A minibinder against a Rhodobacterales Hint domain

The binder covers a strand near the start of the target chain, the long loop that follows it, and a few residues near the chain's far end. This surface mixes hydrophobic side chains, charged groups and accessible backbone. The target is a Hedgehog/Intein (Hint) domain-containing protein from Rhodobacterales, possibly just one domain of it, and the binder is a helical miniprotein of 93 residues.

Target sequence: MADKFKGISSGTSGPAVRHFLITPSDSVDLDPRPRLIYCAAAGTIVVRDAAGTDLSYTLERGDRLEFRGVRVMAAGTTGTWYGWI

Starting binder: MSEEERKEALRFLALAFGLPADNPQQTINHFEAILKGDDVLLERAVEQAAAMDDPDQREMAEILRDFVRENRGLSLEEGLERFLAHLRRRLSQ

Predicted starting complex, target first:
Amino acid sequence: MADKFKGISSGTSGPAVRHFLITPSDSVDLDPRPRLIYCAAAGTIVVRDAAGTDLSYTLERGDRLEFRGVRVMAAGTTGTWYGWI
Amino acid sequence: MSEEERKEALRFLALAFGLPADNPQQTINHFEAILKGDDVLLERAVEQAAAMDDPDQREMAEILRDFVRENRGLSLEEGLERFLAHLRRRLSQ
């Protein structure tokens, strides 16, 4: 049994290994924080960074935001978003 | 409530939010915020579930919304216990 890959971890620099639906919230931070946010339905996403700055990004289906945001704000966010870890 | 029952409640809550069952922390954070009165989070989750191609997610989100209408201000553990009881009543029909 020479080729066992149990326990392999991708870390933050390797390919993503999990995804989850993001429910935007003004009160709840992302946990875990995704390495990338995928746009599944076009819209505007308002993302808070570690310094507390909110920026909005208008993206199309299939676009990817490679930014480890702390929170996706409910106010101003439309569309459908998945976090990749 | 037993640890098995706690895990069962969190699994169904994770389904409502489209979250993986093997990482319960985000599910816990969402449910706790909703119990504390974050109606925006609840309604956004229901709206997203309605748009999904997963009828089980849609159903679970609606069950959660019905539950929250009468179950606010609970501690996390009280909320999990009552949610599981609520769910079992719905599924036994």

All structures and all effects of sequence changes here are computed, not measured. Each mutant is made from the best design so far and compared with it.

1. The D22A substitution is predicted to severely compromise affinity for the target. Asp22, in a binder loop, forms a salt bridge with target Arg18, and with alanine there the binder cannot be placed reliably. Losing the charge pair is the likely cause, so Asp22 stays.

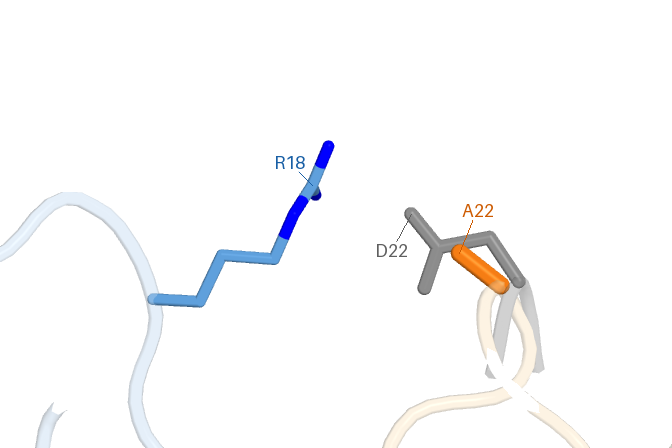
D22A laid onto the earlier pose near target Arg18, with the old side chain gray, the new one orange and target residues blue. In every panel, a dashed line is a polar contact in that particular model; the text follows the consensus of the predictions, so the two can differ.

2. Taken on its own, F17V appears to strongly disfavor binding in the prediction. Phe17, in the binder's first helix, only grazes target Leu21 and Thr23, yet the mutant has no dependable bound structure. Such light contacts do not explain the loss; perhaps the ring supports the binder's own fold. Phe17 is retained.

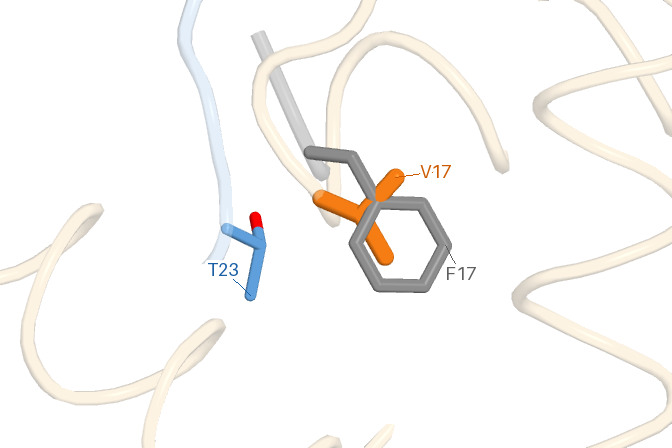
F17V laid onto the earlier pose near target Thr23.

3. Mutant Q26L is predicted to be sharply affinity-lowering. Gln26, in the binder's second helix, hydrogen-bonds to the backbone of target Asp29 and Asp31 and rests against Leu30 and Asp31. The mutant's placement is uncertain. Leucine's side chain cannot hydrogen-bond and presumably offers too little in exchange, so it is dropped.

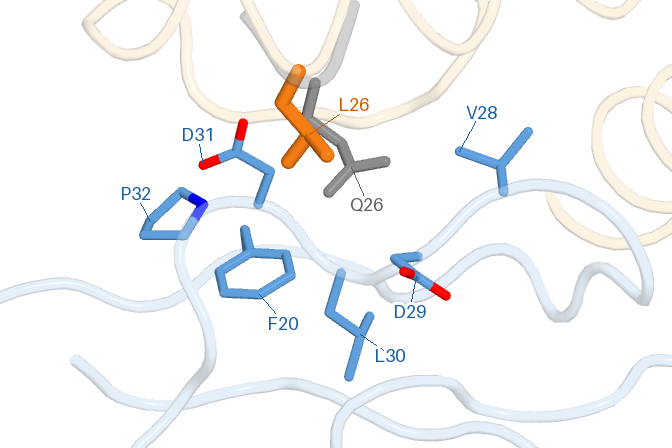
Q26L laid onto the earlier pose near target Phe20 and Val28 to Pro32.

4. In the L41H mutant, the binder's modelled hold on the target is far weaker. Leu41, in the binder's third helix, lies against target Thr23, and histidine leaves no trustworthy complex to inspect. A polar, flat ring may be a poor replacement at this close nonpolar contact. The starting design remains the best so far.

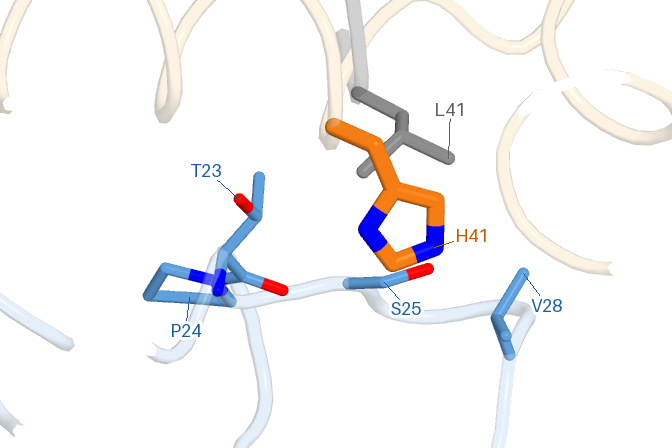
L41H laid onto the earlier pose near target Thr23, Pro24, Ser25 and Val28.

5. Against the best design so far, the Q25R mutant wins on predicted affinity. Gln25, in the binder's second helix, leans on target Asp31. Arginine keeps that contact and adds a salt bridge to the same residue, so pairing this acidic side chain probably accounts for the gain. Arg25 is carried forward.

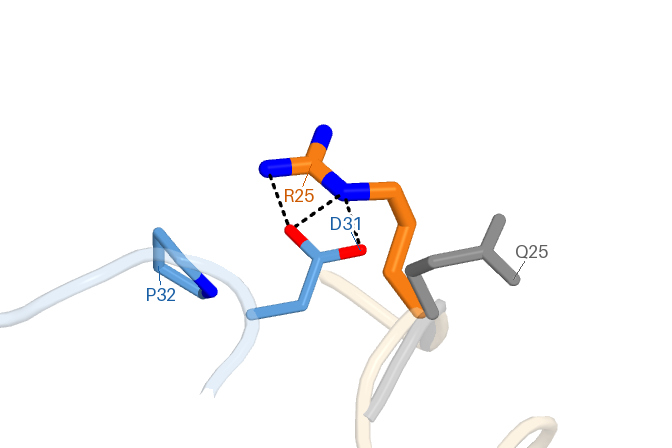
Q25R with target Asp31 and Pro32.

6. The H30Y mutant, built on the Arg25 design, is predicted to be the stronger binder. His30, in the binder's second helix, touches target Val28. Tyrosine keeps that contact, extends to target Thr23 and hydrogen-bonds to its backbone, while binder Gln26 gains a backbone-to-backbone hydrogen bond with target Asp31. The longer, hydroxyl-tipped ring seems to span this part of the target loop better. Tyr30 is carried forward.

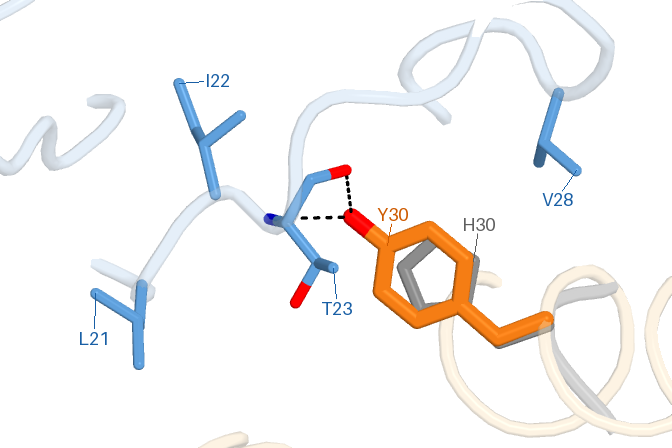
H30Y with target Leu21, Ile22, Thr23 and Val28.

7. The Q57D substitution compromises predicted affinity. Gln57, in the binder's fourth helix, brushes target Leu21, whereas aspartate makes no lasting contact. Elsewhere, binder Gln48 gains contact with target Leu21 and binder Arg44 loses its contact with target Thr23. A short acid may be unwelcome near the hydrophobic leucine, though these small shifts leave the cause unclear. Gln57 stays.

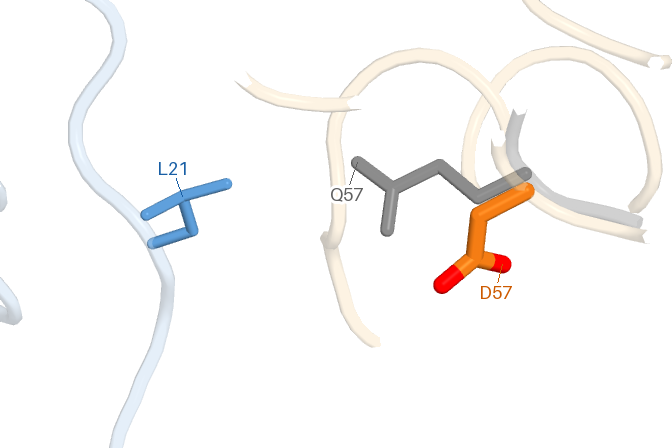
Q57D with target Leu21.

8. Taken on its own, Q26W appears to be roughly binding-neutral in the prediction. The binder gives up glutamine's hydrogen bonds to target Asp29 and Asp31, while tryptophan settles against target Phe20, Ile22, Leu30 and Ile85 and hydrogen-bonds to the Pro32 backbone. Binder Leu19, Asn23 and Arg25 also gain contact with target Leu21, Phe20 and Pro32, respectively. The new hydrophobic contacts plausibly offset the lost bonds. With no clear gain, Gln26 stays.

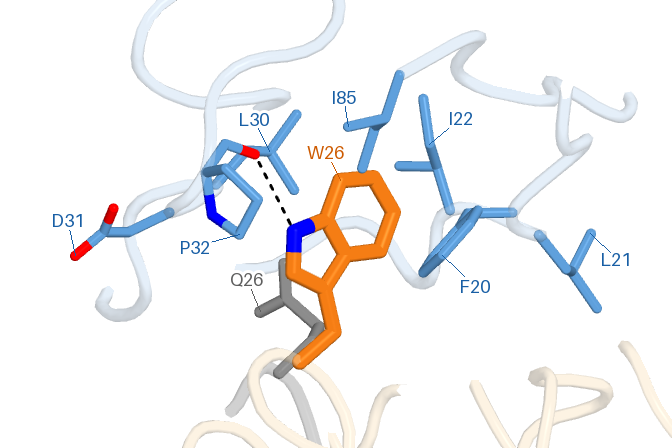
Q26W with target Phe20, Leu21, Ile22, Leu30, Asp31, Pro32 and Ile85.

9. Mutant Q26E is predicted to be strongly affinity-lowering. Glutamate still touches target Leu30 and Asp31 and hydrogen-bonds to the Asp31 backbone, but the bond to Asp29 and the backbone-to-backbone bond are gone. Although shaped like glutamine, it lacks the amide donor and brings negative charge close to the target's aspartates, which likely explains the size of the loss. It is discarded.

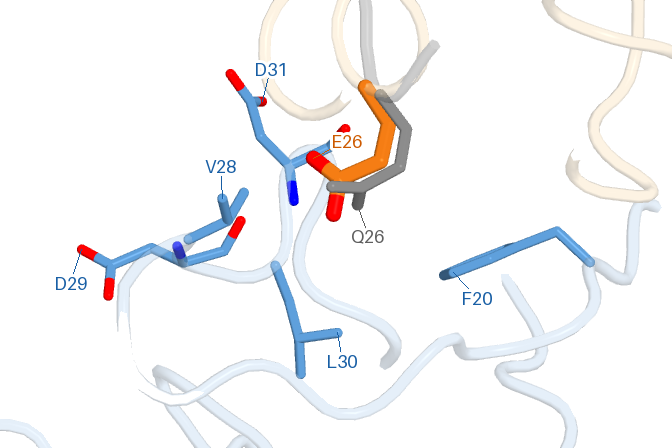
Q26E with target Phe20 and Val28 to Asp31.

10. In the A33D mutant, the binder's predicted hold is much weaker. Ala33, in the binder's second helix, sits just within reach of target Ser27 and Val28, and aspartate there yields no reliable docked arrangement. There may be too little room or water for a carboxylate, though the original contacts cannot establish this. Ala33 is kept.

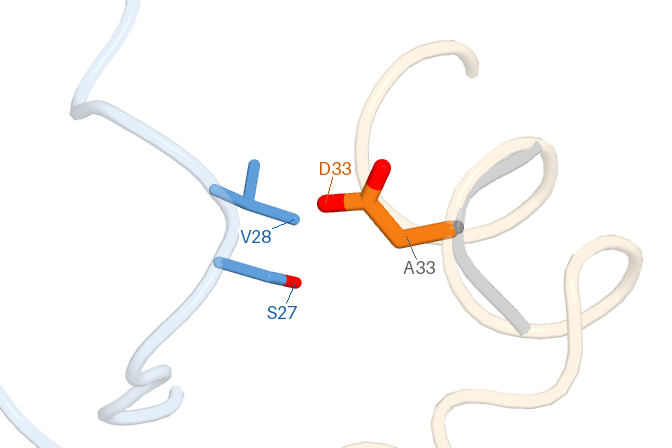
A33D laid onto the earlier pose near target Ser27 and Val28.

11. Against the best design so far, the Q26R mutant loses on computed affinity. Arginine abandons the bonds to target Asp29 and Asp31, instead touching Phe20 and hydrogen-bonding to the Pro32 backbone; binder Gln48 gains contact with target Thr23. No salt bridge forms despite the nearby acids. Arginine covers less hydrophobic surface than tryptophan does and apparently fails to repay the lost bonds. Gln26 remains.

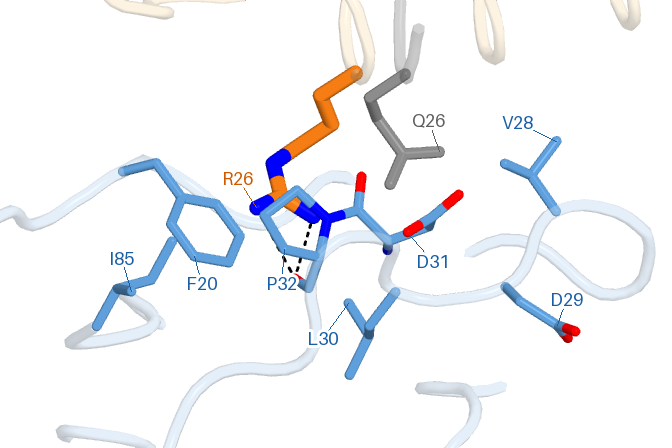
Q26R with target Phe20, Val28 to Pro32, and Ile85.

12. The M52L mutant is predicted to bind about as well as the best design so far. At this binder loop position, methionine and leucine both lie against target Leu21, suggesting that either hydrophobic side chain serves. Binder Gln26 loses its backbone-to-backbone bond with target Asp31 at no evident cost. Met52 is retained.

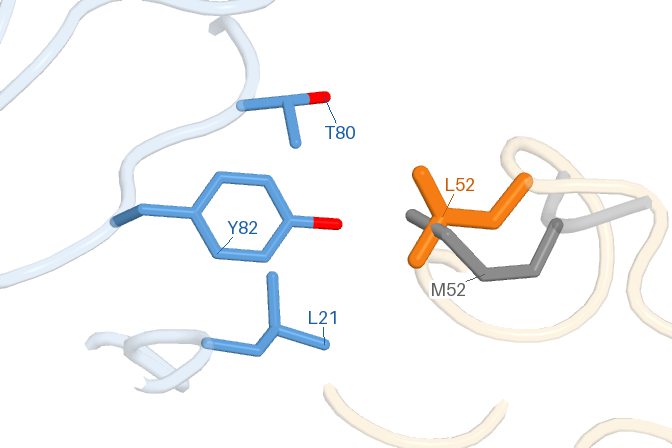
M52L with target Leu21, Thr80 and Tyr82.

13. The N23F substitution boosts predicted affinity for the target. Asn23, in a binder loop, only skims target Pro32. Phenylalanine nestles against target Arg18, Phe20, Pro32 and Ile85, and covering this largely nonpolar patch with an aromatic ring is the probable source of the gain. Phe23 joins Arg25 and Tyr30 in the best design so far.

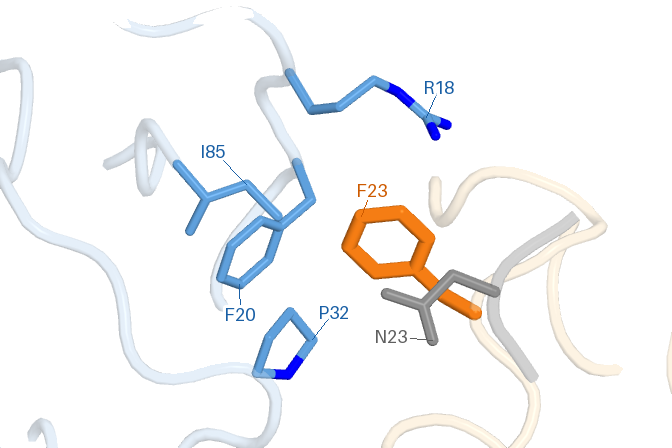
N23F with target Arg18, Phe20, Pro32 and Ile85.

14. Taken on its own, D38N appears to disfavor binding in the prediction. Asp38, in a binder loop, hydrogen-bonds to target Ser27, and so does asparagine, so the contacts do not explain the decline. A carboxylate may simply accept that bond more strongly than an amide. Asp38 stays.

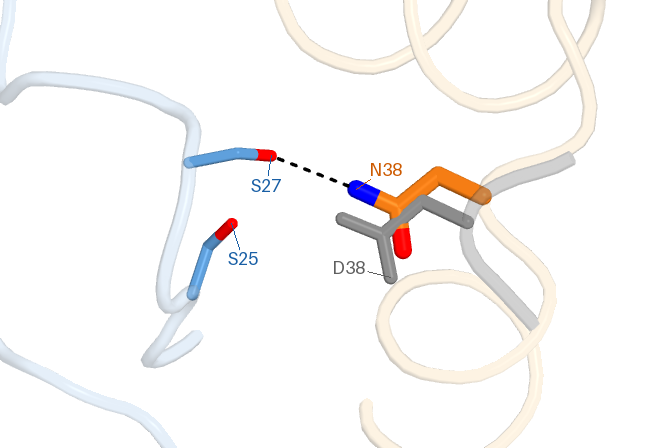
D38N with target Ser25 and Ser27.

15. Mutant F23Y is predicted to be affinity-lowering. Binder Tyr23 keeps phenylalanine's contacts with target Pro32 and Ile85 but loses those with Arg18 and Phe20. The added hydroxyl, which finds no hydrogen-bond partner on the target, probably shifts the ring off part of the patch. Phe23 is kept.

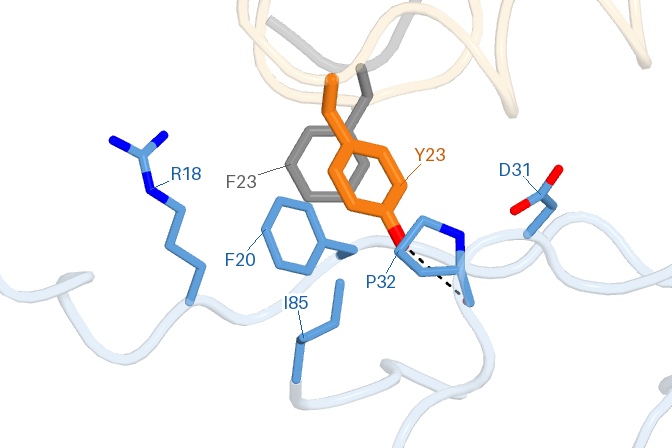
F23Y with target Arg18, Phe20, Asp31, Pro32 and Ile85.

16. In the R25K mutant, the binder's computed hold is essentially unchanged. Lysine still rests against target Asp31 but lacks arginine's salt bridge. This tempers the earlier reading of Q25R: a positive charge near the aspartate may matter more than a particular bridge geometry. Arg25 remains in place.

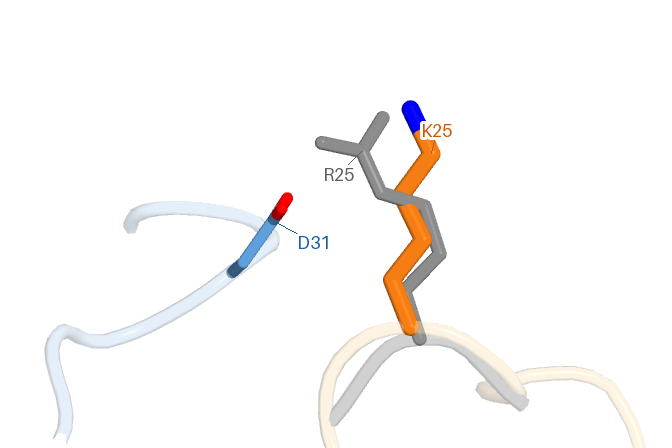
R25K with target Asp31.

17. Against the best design so far, the Q48Y mutant roughly ties on predicted affinity. Gln48, in the binder's third helix, hydrogen-bonds to target Thr23 and the Ile22 backbone. Tyrosine instead lies along target Leu21, Thr23 and Pro24 and bonds to the Gly79 backbone, while binder Asp38 gains a hydrogen bond to target Ser25. The exchange seems about even, and Gln48 stays.

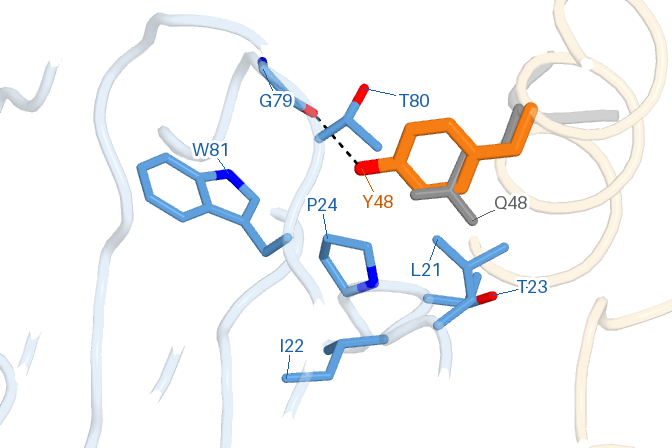
Q48Y with target Leu21 to Pro24 and Gly79 to Trp81.

18. The Q26N mutant, built from the best design so far, is predicted to be the weaker binder. Asparagine loses glutamine's hydrogen bonds to target Asp29 and Asp31 and its contact with Leu30, making only glancing contact with Phe20 and Asp31. It has the same amide on a shorter stem, so it probably cannot reach the target backbone. It is not carried forward.

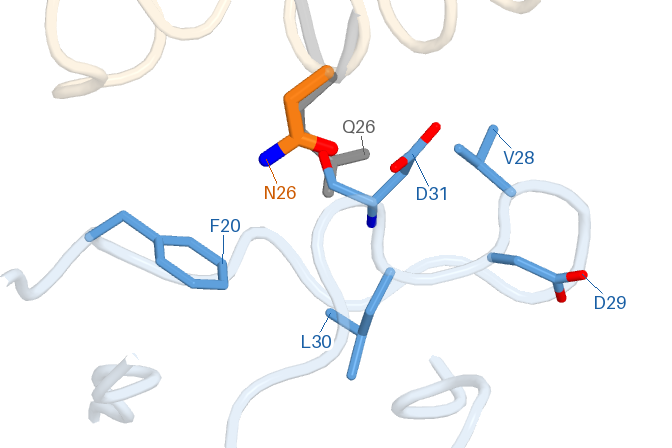
Q26N with target Phe20 and Val28 to Asp31.

19. The Q48D substitution compromises modelled affinity. Aspartate loses glutamine's hydrogen bonds and merely brushes target Ile22, Thr23 and Pro24, and binder Arg44 loses its bond to the backbone of target Ala74. Unlike tyrosine, this short acid seems to supply nothing in place of the lost bonds. Gln48 is retained.

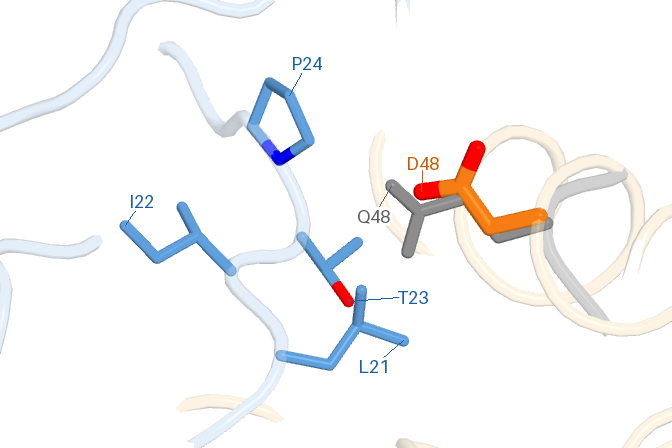
Q48D with target Leu21, Ile22, Thr23 and Pro24.

The best design overall carries N23F, Q25R and H30Y. It is predicted to bind far better than the starting design, and its interface is modelled with confidence.

Final binder: MSEEERKEALRFLALAFGLPADFPRQTINYFEAILKGDDVLLERAVEQAAAMDDPDQREMAEILRDFVRENRGLSLEEGLERFLAHLRRRLSQ

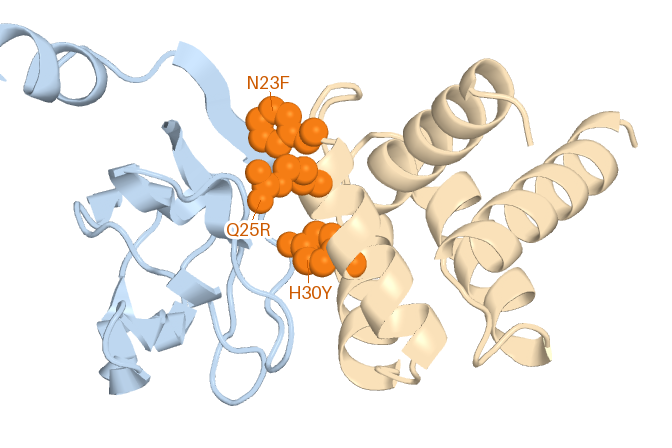
The whole final complex, with the target pale blue, the binder pale orange and the side chains that differ from the start as orange spheres.

The predictions favor a binder that pairs the target's charges and covers the nonpolar patch between them. That means aspartate at binder position 22 facing target Arg18, arginine or lysine at 25 beside target Asp31, and phenylalanine at 23 against target Arg18, Phe20, Pro32 and Ile85.

Along the target's loop, they favor side chains long enough to hydrogen-bond to backbone: glutamine at binder position 26, tyrosine at 30 and glutamine at 48. Tryptophan at 26 and tyrosine at 48 do about as well, apparently by trading the original bonds for broader contact and a different backbone partner. Binder Asp38 suits target Ser27, Leu41 suits target Thr23, and methionine or leucine at 52 suits target Leu21. Binder Leu19 also touches target Phe20, and binder Arg44 bonds to the backbone of target Ala74 and Thr77, but neither is substituted here.

The predictions argue against acids at binder positions 26, 33, 48 and 57, against removing the acids at 22 and 38, and against leucine, arginine or asparagine at 26. They also disfavor tyrosine at 23, histidine at 41, and shrinking binder Phe17 to valine, even though that residue has little contact with the target.